# Tuning a minibinder against a ribonucleotide reductase activating protein

The target was the anaerobic ribonucleoside-triphosphate reductase-activating protein from Peptoniphilus. Its binding site lay mostly on loops, which offered hydrophobic side chains, exposed backbone and several charges.

Target sequence: MYGHYAQIRPLDVANGKGIRVSVFVTGCSRGCKNCFNEIYQDPTYGDQWTEETTEELISYLDRPEVAGLTLLGGEPMENTWLADVLDEVQKKVDKPVWIYSGYTFEEILKDPDKKKLLAKCHVLVDGPFIEEQKNLKIAFRGSENQRILHVQRSLREGRPQWLEEYK

Starting binder, 83 residues: NKKEKAKKKREKFQWLIEVYQAQIVKSAIELLKNPSEEAKKEFEELYEDFKKIVEEVAKEEGISPEDIARGQNILFSMKELLQ

Predicted starting complex, target first:
């Protein structure tokens, strides 16, 4: 069963390499204080995802100026129905998928449904924002604990492997 | 009221991010589709203007770390697009 999303940004430059389509899902059990959008923690907030939403997403991704798809918002790894969406998207569009998660790669591997979703992605930005480790000079992250991982290599080797250009 | 002033600062910065991101996306698409020195200069001017705002805001209390990080990530994305 599909969940909810707060918004789809058809042309986003804030969340990954290039101009991307960004999907902001809702729902997060982590309860981060002063998070960007605390309302996104409510899994019933926003619109219901439907098959028509998937078709709209595919149409946005098919545009030549779009480099790929980014999944973020609340917590994408608590929205494992996205694996089914990615199956449909990837039948028609061959573009990289970035996924942000407050869960680490190691935590994701322990959950079969999260691992299944991860396996359909290309880049994982993992780890929660940690104020004491704030570093605003590192690309597409906010704190030094966060990593940008090459998903398929990390899964193949069973341990985190950095995407080289962001190391 | 400190709380109300901090809320207004957060909302102003969030609004500025949205305004700049819209202009940046439009300029980036133009640069990609119709490259020219004029398009590149316009994009570079947007970069420098937004960079000043983000640097200024990063020194203030009461601004969400996530919003500051979003601003910095937009700047990084813009640098990548110029390469």
């Amino acid at each position: 069963m599909y969940g909810h999303y707060a918004q789809i940004r058809p042309l986003d430059v804030a969340n990954g390499k290039g101009i991307r389509v960004s999907v902001f899902v809702t729902g997060c059990s982590r309860g981060c204080k002063n998070c960007f959008n605390e309302i996104y923690q409510d899994p019933t907030y926003g619109d219901q995802w439907t098959e028509e939403t998937t078709e709209e997403l595919i149409s946005y991704l098919d545009r030549p100026e779009v480099a790929g798809l980014t999944l973020l918002g609340g917590e994408p790894m608590e929205n494992t129905w996205l694996a089914d969406v990615l199956d449909e998207v990837q039948k028609k569009v061959d573009k990289p998928v970035w996924i942000y998660s407050g869960y680490t790669f190691e935590e994701i591997l322990k959950d079969p449904d999260k691992k299944k979703l991860l396996a359909k992605c290309h880049v994982l930005v993992d780890g929660p924002f940690i104020e004491e480790q704030k570093n605003l000079k590192i690309a597409f992250r906010g704190s030094e604990n966060q990593r940008i991982l090459h998903v398929q290599r990390s899964l193949r080797e069973g341990r985190p492997q950095w995407l080289e250009e962001y190391k | 009221n400190k709380k109300e002033k901090a809320k207004k600062k957060r909302e102003k910065f969030q609004w500025l991010i949205e305004v700049y991101q819209a202009q940046i996306v439009k300029s980036a698409i133009e640069l990609l589709k119709n490259p020219s020195e004029e398009a590149k200069k316009e994009f570079e001017e947007l970069y420098e203007d937004f960079k000043k705002i983000v640097e200024e805001v990063a020194k203030e209390e009461g601004i969400s770390p996530e919003d500051i990080a979003r601003g910095q990530n937009i700047l990084f994305s813009m640098k990548e697009l110029l390469q």

All structures and binding outcomes here were predicted from modelled complexes, not measured.

The binder's helix 1 met target R9, L11, D12, V13 and E65. Helix 3 also touched target V13 and reached across to F36, L136, F140 and Y166. Each new design added substitutions to the incumbent, the best binder so far.

## 1. D67E+F76L

D67E+F76L in helix 3 was predicted to weaken binding greatly. The longer acid at binder position 67 lost its contact with target F36, while leucine at 76 kept target A139 and F140 but no longer reached Y166. Either change could have been responsible, and the starting binder remained the incumbent.

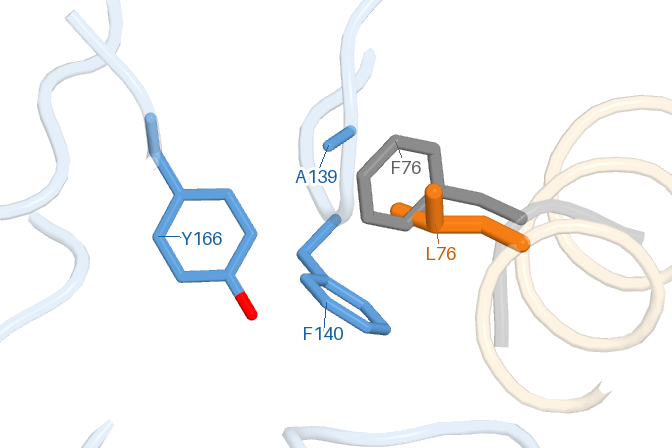
F76L beside target A139, F140 and Y166, with the old side chain gray, the new one orange and target residues blue. Here and below, any dashes link polar atoms that lie close in one sampled model; some don't hold up in repeat predictions, and the text doesn't count them.

## 2. Q72Y+F76H

With Q72Y+F76H in place, the modelled binder appeared to outbind the incumbent. In helix 3, Q72 had touched only target L136, whereas tyrosine spanned L136 and K137, perhaps because a broad ring suits their aliphatic carbons. Binder H76 kept target A139 but traded F140 and Y166 for a hydrogen bond to the K137 backbone. Neither substitution was tested alone, and both were carried forward.

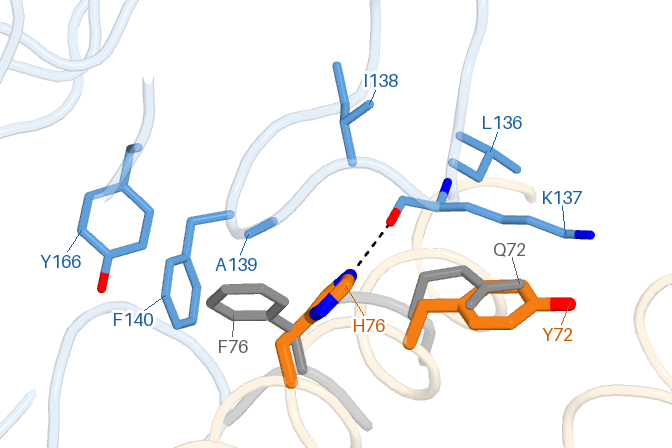
Q72Y+F76H beside target L136, K137, A139, F140 and Y166.

## 3. Q21D+I68Q+E80R

The computed interface after Q21D+I68Q+E80R was plausibly far less stable, and the design was dropped. Binder D21 exchanged packing against target V13 for a salt bridge with R9. Binder Q68 added a hydrogen bond to target K134, and binder R80 turned a like-charge encounter with target E165 into a salt bridge. However, binder P65 and A69 lost target L136, and binder R70 lost target A14. The lost packing may have outweighed the attractive new polar contacts.

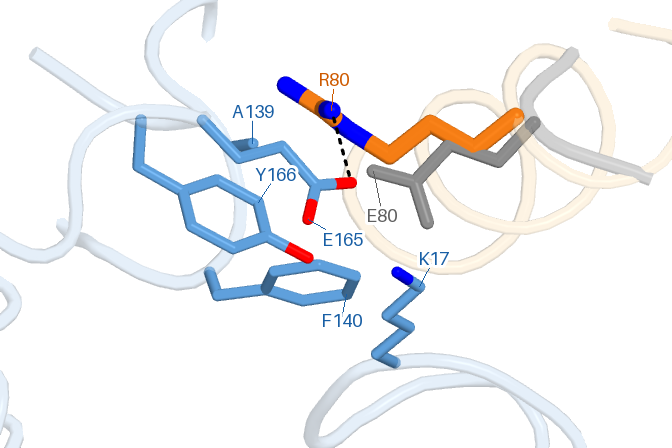
E80R near target K17, E165 and Y166.

## 4. A28L+Y72Q+E80N

A28L+Y72Q+E80N weakened predicted binding sharply and was discarded. In helix 1, L28 rested against target I19, which alanine had only grazed. But binder Q72 lost target K137, and binder N80 lost the hydrogen bond to target Y166. Removing the acid near target E165 apparently did not compensate.

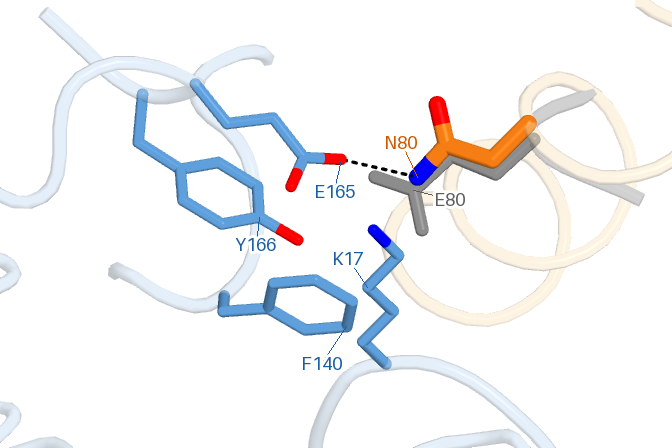
E80N near target F140, E165 and Y166.

## 5. Q21F+E66Y+R70P

With Q21F+E66Y+R70P, the binder was predicted to fall far short of the incumbent, which stayed. The original residues had touched target V13, F36 and A14, respectively, but the variant could not be placed reliably. Proline lacks the backbone hydrogen-bond donor that a helix uses, so disruption of helix 3 was one possible cause.

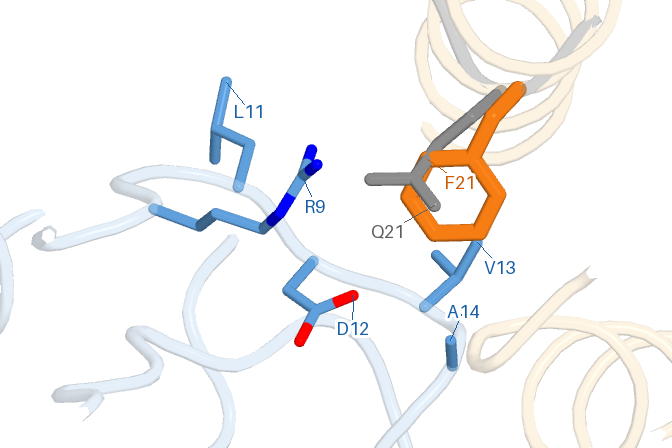
Q21F, laid onto the earlier design's pose, near target R9, D12 and V13.

## 6. A69I+Y72Q

The modelled interface after A69I+Y72Q was plausibly less stable, so neither was kept. Binder position 69 shifted from target L136 to F129 and G142, and binder Q72 again lost target K137. Binder P65 also left target L136, while binder R70 and N73 left target A14, suggesting that helix 3 sat less snugly.

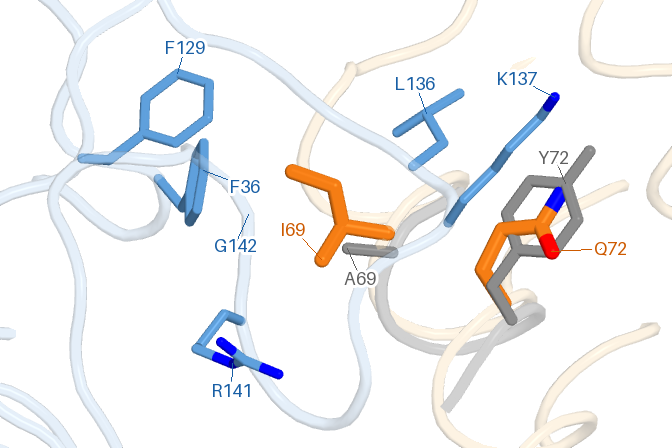
A69I+Y72Q among target F129, L136, K137 and G142.

## 7. E18P+E66Q+S77Y

E18P+E66Q+S77Y was predicted to weaken binding severely and was rejected. Binder E18 had paired with target R9, binder E66 had touched target F36, and binder S77 had hydrogen-bonded to the target V13 backbone. No trustworthy pose emerged. Proline might have disturbed helix 1, or tyrosine might have been too large for serine's place.

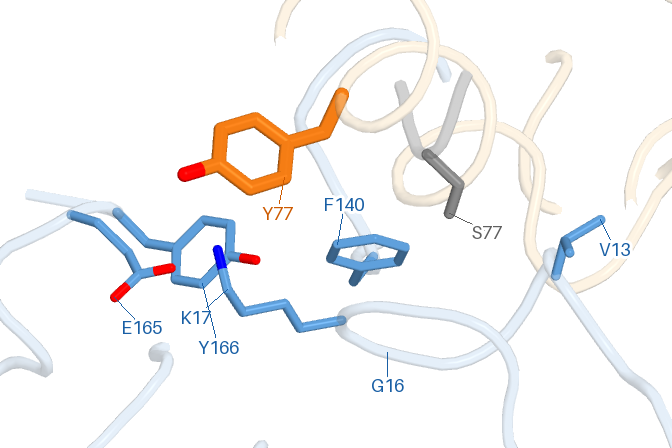
S77Y, laid onto the earlier design's pose, near target V13, G16 and F140.

## 8. P65V+N73I

Carrying P65V+N73I, the binder appeared to underperform the incumbent badly in the prediction and was set aside. In helix 3, P65 had lain against target F36 and L136, and binder N73 had hydrogen-bonded to the target F140 backbone. An isoleucine side chain cannot make that bond, although the new pose was too uncertain to establish a cause.

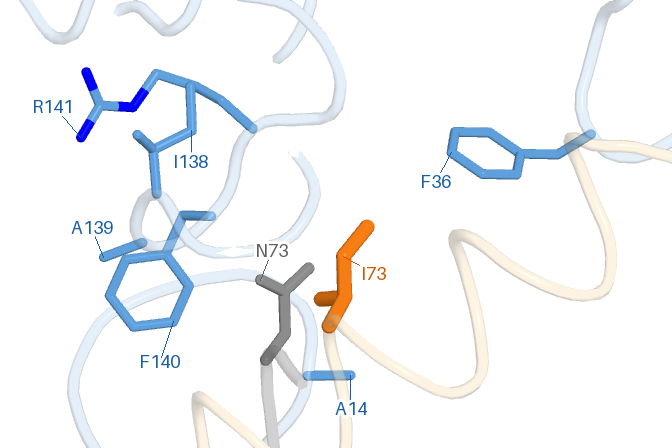
N73I near target A14, F140 and R141.

## 9. Q21F+E66H+I74F

After Q21F+E66H+I74F, the computed interface looked far less stable, and the incumbent held. Binder H66 still touched target F36, but binder F21 lost target V13 and binder F74 kept V13 while losing A14. The salt bridge from binder E18 to target R9 also disappeared. Two added phenyl rings may have crowded this target loop.

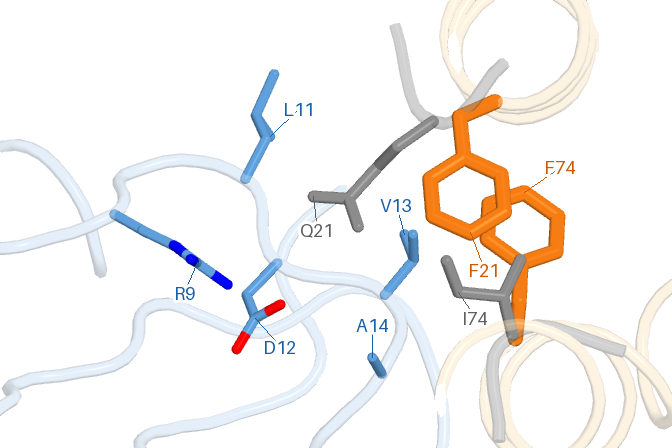
Q21F+I74F around target R9, V13 and A14.

## 10. I24F+E66M+Y72E

I24F+E66M+Y72E greatly weakened predicted binding and was not retained. Binder position 24 went from grazing target V13 to having no steady partner, while binder M66 kept target F36. Binder E72 formed a salt bridge with target K137 but gave up L136. Together with the glutamine variants, this suggested that position 72 did best when covering both.

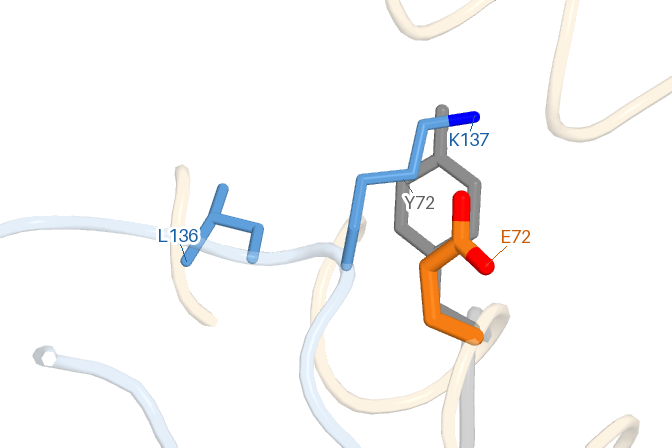
Y72E beside target L136 and K137.

## 11. V25I+N73S+S77T

With V25I+N73S+S77T in place, the binder was predicted to outbind the incumbent. In helix 1, I25 brought a slightly larger hydrophobic side chain to the same target residues, L11 and V13. In helix 3, S73 lost target A14 but preserved the hydrogen bond to the F140 backbone.

Binder T77 kept serine's bond to the target V13 backbone, added another to G16 and packed against G18. Threonine retains a hydroxyl while adding a methyl group, which plausibly suited a glycine-rich loop with accessible backbone. The contributions could not be separated, and all three substitutions were carried forward.

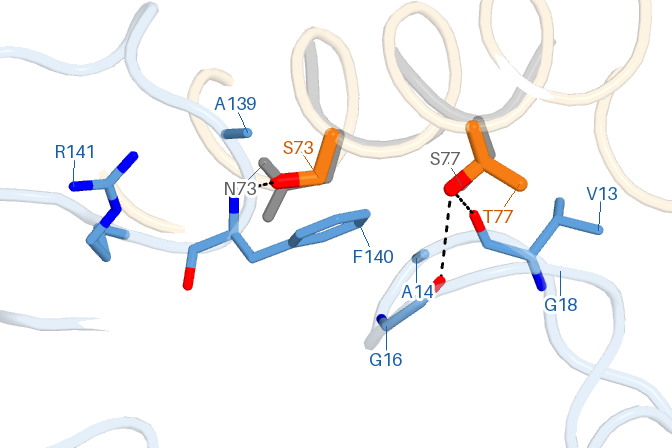
N73S+S77T against target V13, G16, G18 and F140.

## 12. K33R+D49E+V54T

The modelled interface after K33R+D49E+V54T was plausibly as stable as before, leaving the incumbent in place. In helix 1, R33 formed a salt bridge with target E65, which lysine had only brushed. Binder positions 49 and 54, in helix 2, had no steady target contact before or after. Competition from water may have limited the new bridge's value.

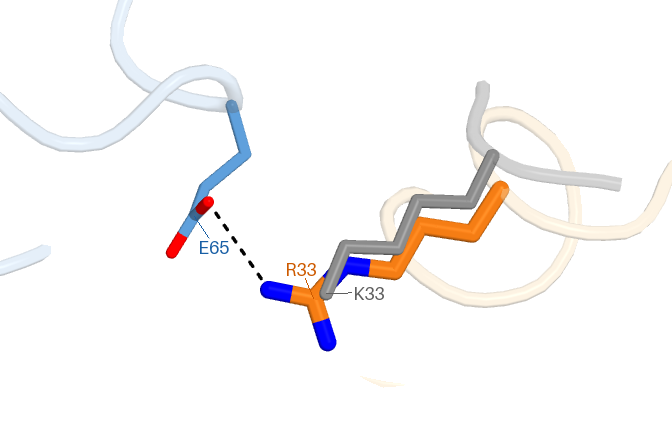
K33R beside target E65.

## 13. V54T+E61P+P65L

V54T+E61P+P65L left predicted binding about the same and was not adopted. Binder position 54 and loop position 61 remained without steady target partners. Binder L65 kept target L136 and exchanged F36 for F129 and K134, while binder S73 lost its bond to the target F140 backbone. Gains and losses may have cancelled.

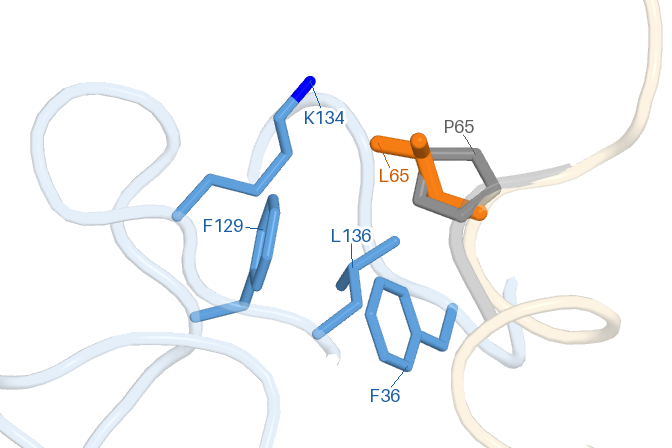
P65L among target F36, F129, K134 and L136.

## 14. I29E+L32I

With I29E+L32I in helix 1, the modelled binder appeared to underperform the incumbent and was dropped. Binder I32 packed against target I19 and E65, where leucine had only skimmed I19. However, I29E replaced a hydrophobic neighbor of target E65 with another negative charge, and repulsion may have outweighed the extra packing.

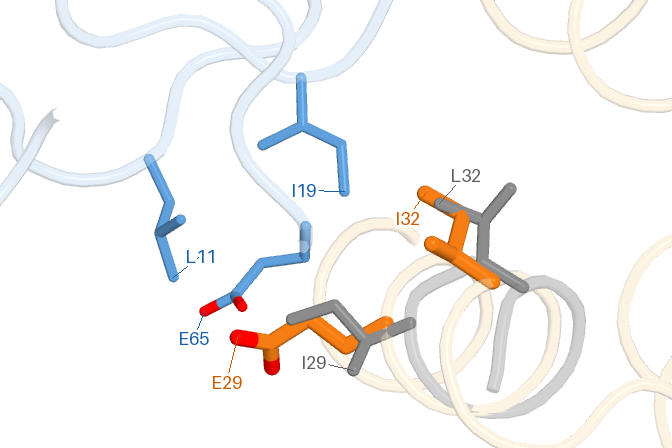
I29E+L32I near target L11, I19 and E65.

## 15. K33R+I53V+A69I

The predicted interface after K33R+I53V+A69I looked far less stable, and the design was rejected. It gave no dependable pose to explain the decline. Binder I53 had made no steady target contact, and K33R, beside target E65, had been tolerated in design 12. Suspicion therefore fell on added bulk at binder position 69, next to target L136, although I53V could have affected the fold.

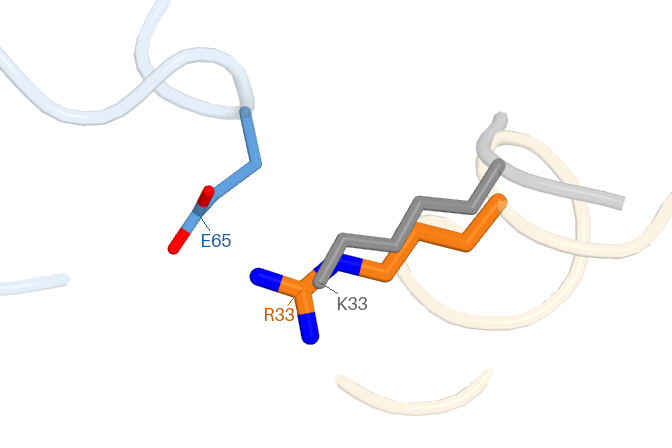
K33R, laid onto the earlier design's pose, beside target E65.

## 16. I24Y+I25F+T77I

I24Y+I25F+T77I was predicted to weaken binding greatly, so the incumbent stayed. The variant's placement was uncertain, but isoleucine at binder position 77 lacked a hydroxyl to bond with the target V13 and G16 backbone. Rings at binder positions 24 and 25 might also have crowded target L11 and V13.

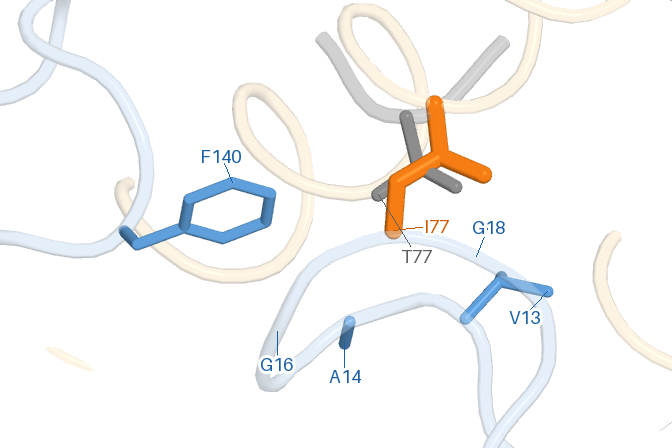
T77I near target V13, G16 and G18.

## What the target wanted from a binder

Design 11 was the best overall. It carried V25I+Q72Y+N73S+F76H+S77T, had a confidently modelled interface and was predicted to bind far better than the starting binder.

Final sequence: NKKEKAKKKREKFQWLIEVYQAQIIKSAIELLKNPSEEAKKEFEELYEDFKKIVEEVAKEEGISPEDIARGYSILHTMKELLQ

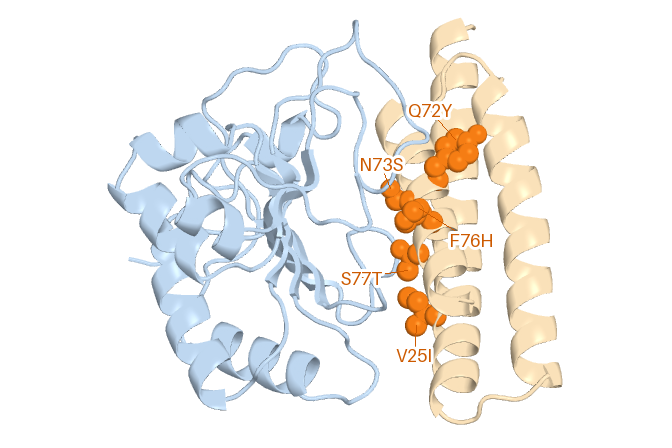
The final complex, with the target pale blue, the binder pale orange and side chains that differ from the start as orange spheres.

The predictions favored a helix 3 with small hydroxyl side chains facing target backbone: serine at 73 for target F140, and threonine at 77 for target V13 and G16. They favored tyrosine at binder position 72, across target L136 and K137, together with histidine at 76, which in the final model lay against target A139, F140 and Y166. Because these substitutions arrived in groups, the evidence supported the combinations more firmly than any single residue.

Around target V13, the preferred binder used Q21 and the aliphatic I25 and I74. It also retained a small A69 against target L136, an uncharged I29 beside target E65, E18 paired with target R9, and E80 hydrogen-bonded to target Y166.

The predictions disfavored designs with new aromatic bulk around target V13, isoleucine at binder positions 69, 73 or 77, proline at 18 or 70, or an acid at 29. No design that added a salt bridge improved predicted binding, suggesting that close packing and hydrogen bonds to the target's backbone were the features most worth preserving.